The target is a TPR repeat-containing protein from Cyanophyceae, possibly one domain of it: MVEIPFDVSYHFDDDLHDVPNNAAQMRQALTFLQSQLNERGIETKRQIQLLGLIGGYARMLKDFATARMALSSAVDLSELLGDQRLRIANLIRLAHVYQSQQEYRLSEELFEEAIASCKRDPDLGSYLDFAYQHAGKCKFDQQQYEEALYYFEQALSLRSSKGDRSLIDSTQMAIDSVNRRVQAQLS
The starting design is a minibinder of 68 residues: MPLSEEEKRARARYFALDILAGGLDPMPPLSNEEKIELLEIILEERAKEGKPDDADSAELREALAALQ
Every structure and every change in binding described here is computed, not measured.

The first design carries Tyr14Trp, in the binder's helix 1. Tyr14 lies against the target's Phe130, Asp164 and Leu167. The substitution is predicted to be advantageous, by a plain margin, and this design becomes the incumbent. Trp14 keeps Asp164 and Leu167 and adds the target's Ser166, though it gives up Phe130. The larger aromatic ring probably covers more of this mixed surface.

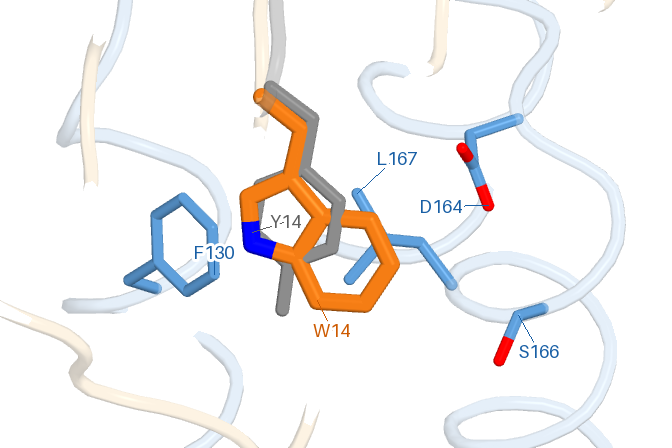
Close-up of Tyr14Trp, with the old side chain gray, the new one orange, and the target's Phe130, Asp164, Ser166 and Leu167 blue. Each close-up shows one of several predicted models, with close polar atoms joined by dashes; the text follows the consensus of the predictions, so the two can differ.

Next comes Leu67Phe, near the end of helix 3, where Leu67 rests on the target's Met1. The calculation finds it tolerated, with about the same predicted binding, so the incumbent stays. Phe67 meets Met1 just as leucine did; one hydrophobic side chain seems to serve as well as another here.

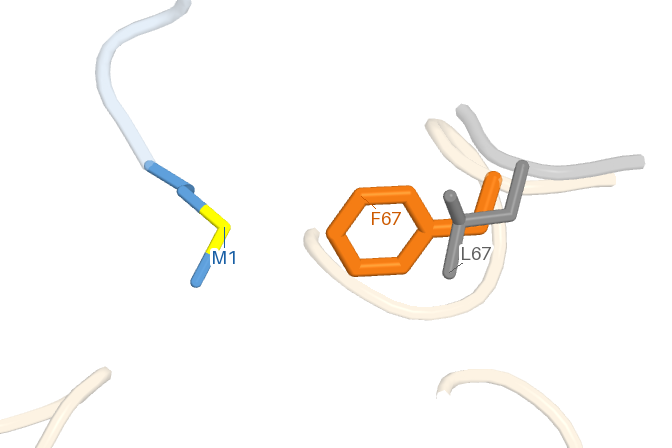
Close-up of Leu67Phe beside the target's Met1.

Leu24Ala is in the loop after helix 1. In the incumbent, Leu24 sits among the target's Ala89, Ile92, Arg93, Tyr127 and Phe130, and its backbone hydrogen-bonds to His134. The substitution is predicted to be severely damaging, and the incumbent is kept. The modelled binder shifts: Ala24 now lies against the target's Leu53, Gly56 and Tyr57, while Glu7 loses its salt bridge with Arg165 and Ala10 leaves Gly163 and Asp164. New contacts from Trp14 to Phe130, and from Leu17 to Arg85 and Ala89, do not make up for this. Alanine is probably too small to fill the space leucine occupied.

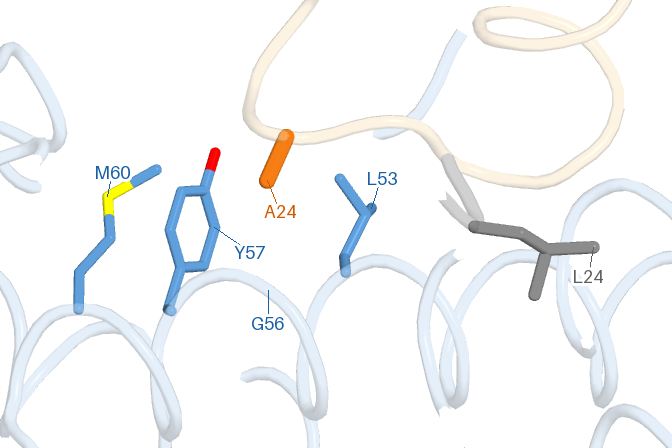
Close-up of Leu24Ala, with the old binder laid onto the new pose and the target's Leu53, Gly56, Tyr57 and Met60 drawn.

Pro28Phe changes another position in that loop, where Pro28 touches the target's Ser166. It is strongly disfavored by the calculation, and the incumbent stands. The binder is modelled in a different pose, with Phe28 only grazing the target's Phe12. The likely trouble is bulk: a large ring where a compact proline had fitted.

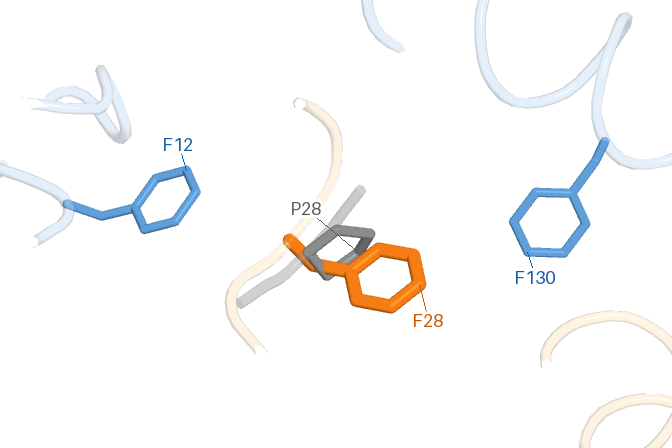
Close-up of Pro28Phe, with the old binder laid onto the new pose and the target's Phe12 and Phe130 drawn.

Gly22Phe falls at the start of the loop, where Gly22 makes only slight contact with the target's Arg93. This too is predicted to be far worse, and the incumbent remains. Phe22 does gain contacts, with the target's Gln49, Leu53 and Arg93, but the neighboring Gly23 loses its backbone hydrogen bond to Arg93. A bulky side chain probably disturbs a close approach that glycine allows.

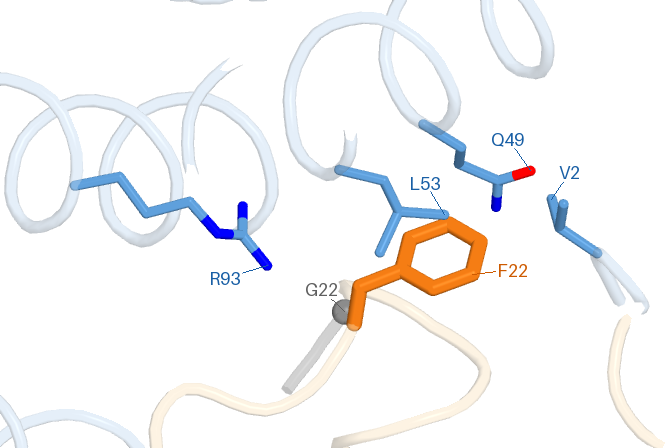
Close-up of Gly22Phe near the target's Val2, Gln49, Leu53 and Arg93.

The following design combines Glu7Arg/Leu20Met/Leu67Ala. Glu7, in helix 1, forms a salt bridge with the target's Arg165; Leu20, in the same helix, lightly touches Lys45, Gln49, Arg85 and Leu86; Leu67, in helix 3, rests on Met1. Together they are predicted to be severely damaging, and the incumbent is unchanged. The model no longer places the binder with confidence, so there are no new contacts to read. Arg7 would set positive charge against the target's Arg165, a plausible cause, but the three substitutions are not separated.

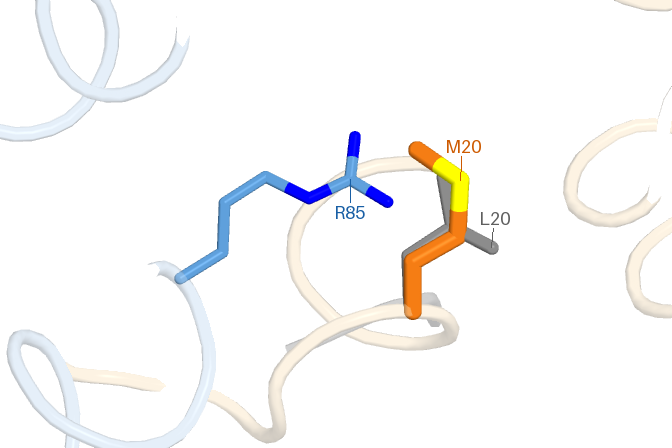
Close-up of Leu20Met near the target's Arg85.

Ala21Thr/Gly23Pro/Asp25Glu changes three positions around the end of helix 1 and the loop that follows. Ala21 touches the target's Arg85 and Tyr127. Gly23 offers a backbone hydrogen bond to Arg93. Asp25 lies on Phe130, hydrogen-bonds to His134 and forms a salt bridge with Arg159. The set is favored by the calculation, a plain improvement, and becomes the incumbent. Thr21 adds Leu86, a hydrogen bond to Tyr127 and a backbone hydrogen bond to Arg93. Pro23 keeps its backbone bond to Arg93 and gains Leu53. Glu25 holds Arg159, adds Phe12 and a hydrogen bond to Ser170, and gives up His134. Elsewhere, Trp14 regains Phe130, Gly22 gains a backbone hydrogen bond to Arg93, and Ala63 reaches Met1. The wider set of contacts probably explains the gain, without showing which substitution matters most.

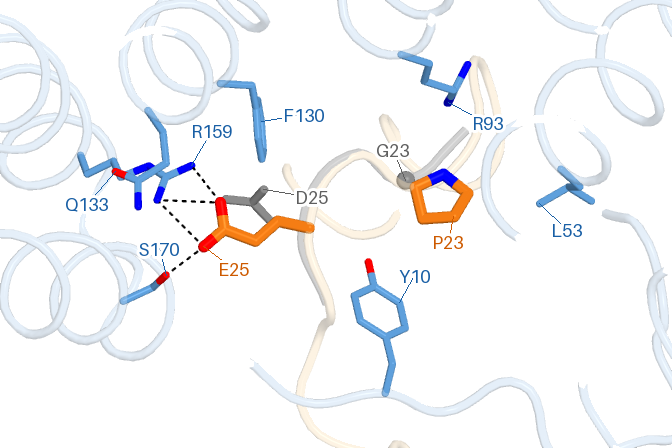
Close-up of Asp25Glu and Gly23Pro among the target's Tyr10, Leu53, Arg93, Phe130, Gln133, Arg159 and Ser170.

Glu25Asp reverses one of those three on its own. Glu25 touches the target's Phe12 and Phe130, pairs with Arg159 and hydrogen-bonds to Ser170. The reversal is predicted to be neutral, and the incumbent keeps its glutamate. Asp25 retains Phe130 and the Arg159 salt bridge and recovers the hydrogen bond to His134, while Trp14 loses Phe130. Either acid can answer the positive charge of Arg159, which may be what counts.

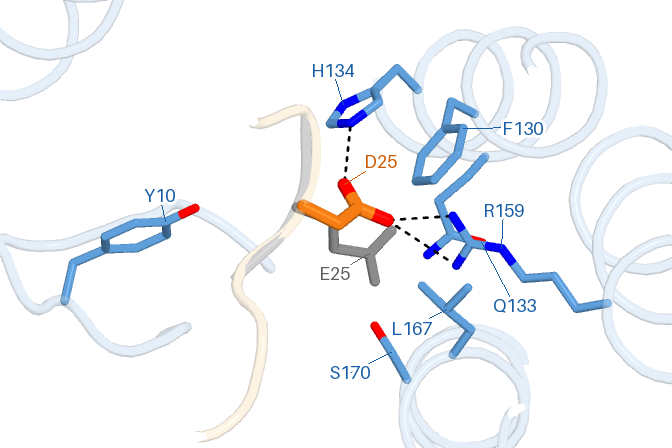
Close-up of Glu25Asp among the target's Tyr10, Phe130, Gln133, His134, Arg159, Leu167 and Ser170.

Ile19Thr/Pro23Ser/Glu59Gln spans helix 1, the loop and helix 3. Ile19 brushes the target's Met1 and Gln49; Pro23 touches Leu53 and has its backbone bond to Arg93; Glu59 forms a salt bridge with Lys45 and a hydrogen bond to Gln49. The calculation sees essentially no difference, so the incumbent stays. Thr19 still brushes Met1, Ser23 keeps the backbone bond but not Leu53, and Gln59 hydrogen-bonds to Lys45 in place of the salt bridge. The binder's own Met1 loses its backbone bond to the target's Arg165. The bonds that survive may be enough to hold this edge.

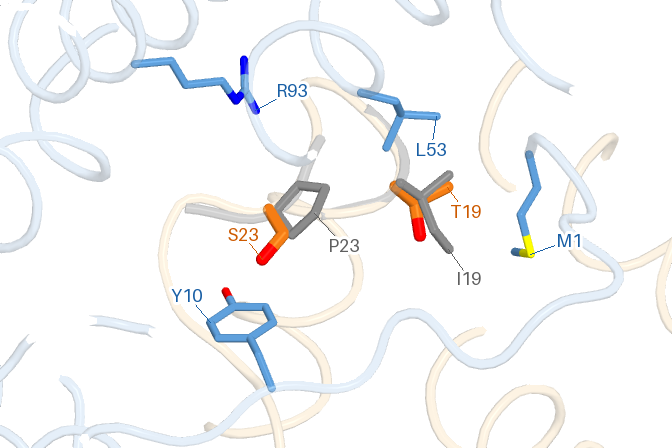
Close-up of Pro23Ser and Ile19Thr near the target's Met1, Tyr10, Leu53 and Arg93.

Met1Glu/Thr21Val/Leu38Asp comes next. The binder's Met1 has a backbone hydrogen bond to the target's Arg165. Thr21 touches Arg85, Leu86 and Tyr127, with hydrogen bonds to Tyr127 and, through its backbone, to Arg93. Leu38, in helix 2, has no steady contact with the target. The trio is predicted to be damaging, though not drastically, and the incumbent holds. Glu1 keeps the backbone bond; Val21 adds Ala89 but loses the hydrogen bond to Tyr127; Asp38 still touches nothing on the target. Asp56 gains a salt bridge with Lys45, while Arg11 loses its own with Asp164. These contacts do not settle which substitution is responsible.

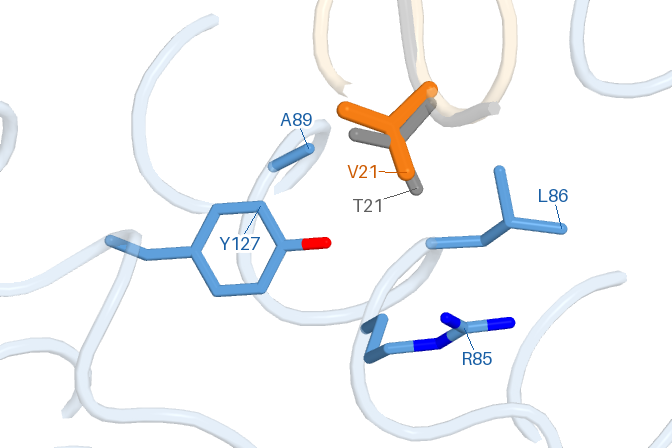
Close-up of Thr21Val near the target's Arg85, Leu86, Ala89 and Tyr127.

Glu7Ile/Arg11Tyr/Leu24Ala removes two charged side chains from helix 1 and shortens the loop leucine. Glu7 pairs with the target's Arg165, Arg11 pairs with Asp164, and Leu24 has the same contacts as before. The design is predicted to be far worse than the incumbent, which stays, and its binding pose is uncertain. Leu24Ala alone was already strongly disfavored, so it may account for much of this; the share of the lost charges is unknown.

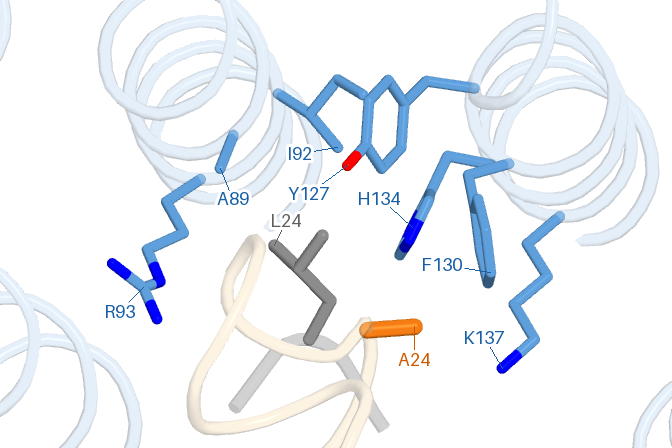
Close-up of Leu24Ala among the target's Ala89, Ile92, Arg93, Tyr127, Phe130, His134 and Lys137.

Pro23Lys tests the loop position that touches the target's Leu53 and bonds through its backbone to Arg93. It is heavily disfavored by the calculation, and the incumbent is retained. No reliable pose emerges. A likely reason is charge, since lysine would bring a positive group close to the target's Arg93.

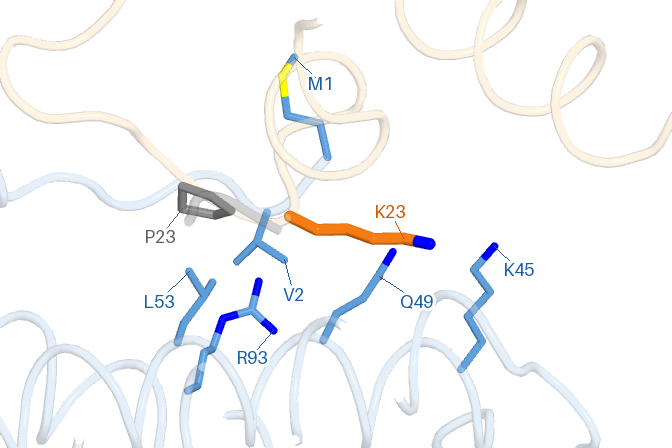
Close-up of Pro23Lys, with the variant laid onto the earlier design's pose and the target's Met1, Val2, Lys45, Gln49, Leu53 and Arg93 drawn.

Arg11Gln/Leu17Ser/Leu20Gly makes three changes in helix 1. Arg11 forms its salt bridge with the target's Asp164, Leu17 lies on Ser126 and Tyr127, and Leu20 lightly touches Lys45, Gln49, Arg85 and Leu86. Predicted binding collapses, and the incumbent stays in place. The model again gives no dependable pose. The set strips away both charge and hydrophobic surface, which probably weakens the helix's hold, but no single change can be blamed.

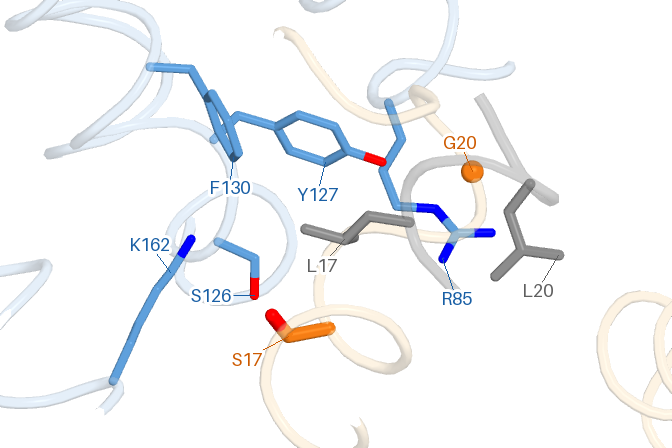
Close-up of Leu17Ser and Leu20Gly, with the variant laid onto the earlier design's pose and the target's Arg85, Ser126, Tyr127, Phe130 and Lys162 drawn.

Leu17Met/Thr21Val/Glu25Asp revisits three contact positions: Leu17 on the target's Ser126 and Tyr127, Thr21 on Arg85, Leu86 and Tyr127, and Glu25 with Phe12, Phe130, Arg159 and Ser170. The combination is tolerated, level with the incumbent, which is not replaced. Met17 adds Phe130; Val21 gains Ala89 but loses the hydrogen bond to Tyr127; Asp25 trades Phe12 and Ser170 for His134. Trp14 loses Phe130 and Leu24 loses Tyr127. Each new side chain resembles the old in size, which may be why gains and losses balance.

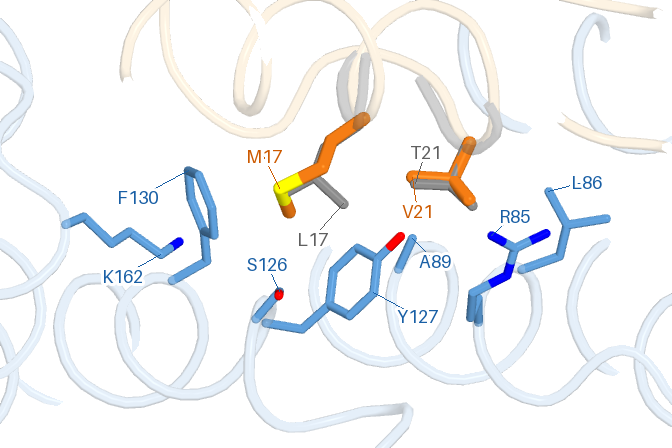
Close-up of Thr21Val and Leu17Met near the target's Arg85, Leu86, Ala89, Ser126, Tyr127, Phe130 and Lys162.

Pro2Ala lies in the binder's leading loop, where Pro2 only brushes the target's Arg165. The calculation registers no real change, and the incumbent continues. Ala2 has no steady contact, and the binder's Met1 loses its backbone bond to Arg165. This end of the chain probably contributes little.

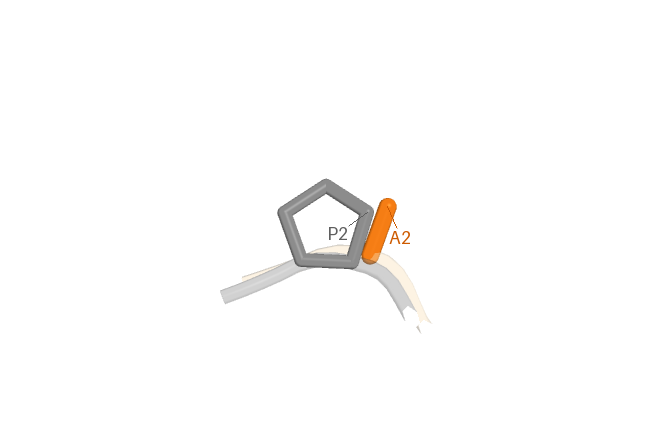
Close-up of Pro2Ala, with no target residue close enough to be drawn.

Met1Glu/Ser4Thr/Glu25Asp pairs two changes in the leading loop with the familiar one at position 25. Met1 has its backbone bond to the target's Arg165, Ser4 has no steady contact, and Glu25 is placed as before. Predicted binding is again about equal, so the incumbent is not displaced. Glu1 keeps the backbone bond and Thr4 still touches nothing; Asp25 regains His134 and keeps Arg159, while Trp14 loses Phe130. Little that matters to the contacts appears to change.

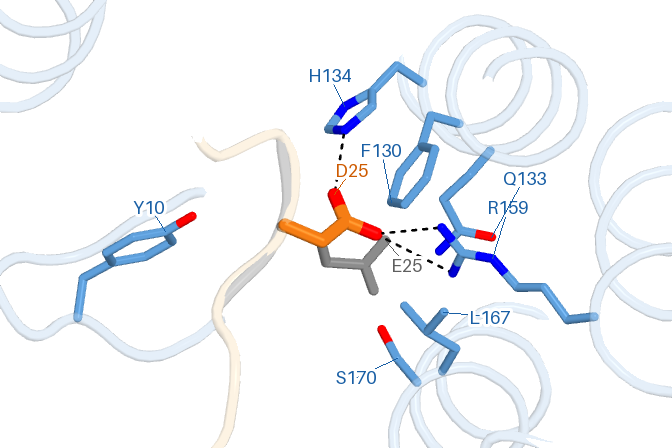
Close-up of Glu25Asp among the target's Tyr10, Phe130, Gln133, His134, Arg159, Leu167 and Ser170.

The best design overall is therefore the one that joins Tyr14Trp to Ala21Thr/Gly23Pro/Asp25Glu, predicted to bind far better than the starting design: MPLSEEEKRARARWFALDILTGPLEPMPPLSNEEKIELLEIILEERAKEGKPDDADSAELREALAALQ

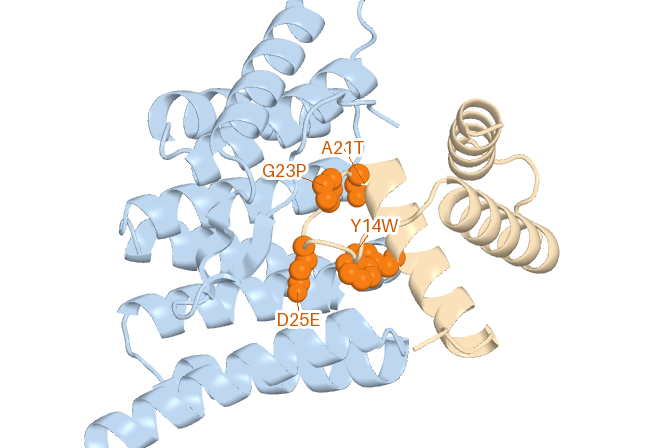
The whole final complex, target pale blue and binder pale orange, with the side chains that differ from the start shown as orange spheres.

For this target, the predictions favor a binder whose helix 1 and following loop carry most of the interface. Position 24 wants a leucine-sized hydrophobic side chain among the target's Ala89, Ile92, Arg93, Tyr127 and Phe130; alanine fails there even alone. Position 14 favors tryptophan over tyrosine. Position 25 wants an acid for Arg159, and aspartate and glutamate serve about equally. Position 21 accepts threonine or valine, judging by combined changes. Position 17 appears to want a hydrophobic side chain: methionine is tolerated in company, while serine appears only in a failed trio.

The loop calls for compact residues. Glycine suits position 22, and proline suits 28; phenylalanine is strongly disfavored at both. At 23, proline belongs to the improved set and serine is tolerated in company, but lysine, near the target's Arg93, is best avoided. Keeping Glu7 opposite Arg165 and Arg11 opposite Asp164 is prudent, though their replacements were never tested alone. Positions 2 and 67 are more forgiving, the latter at least toward phenylalanine. Leu38 deserves caution: Asp38 appears only in a damaging trio whose other two substitutions are tolerated in other combinations, which casts suspicion on it without proving the case.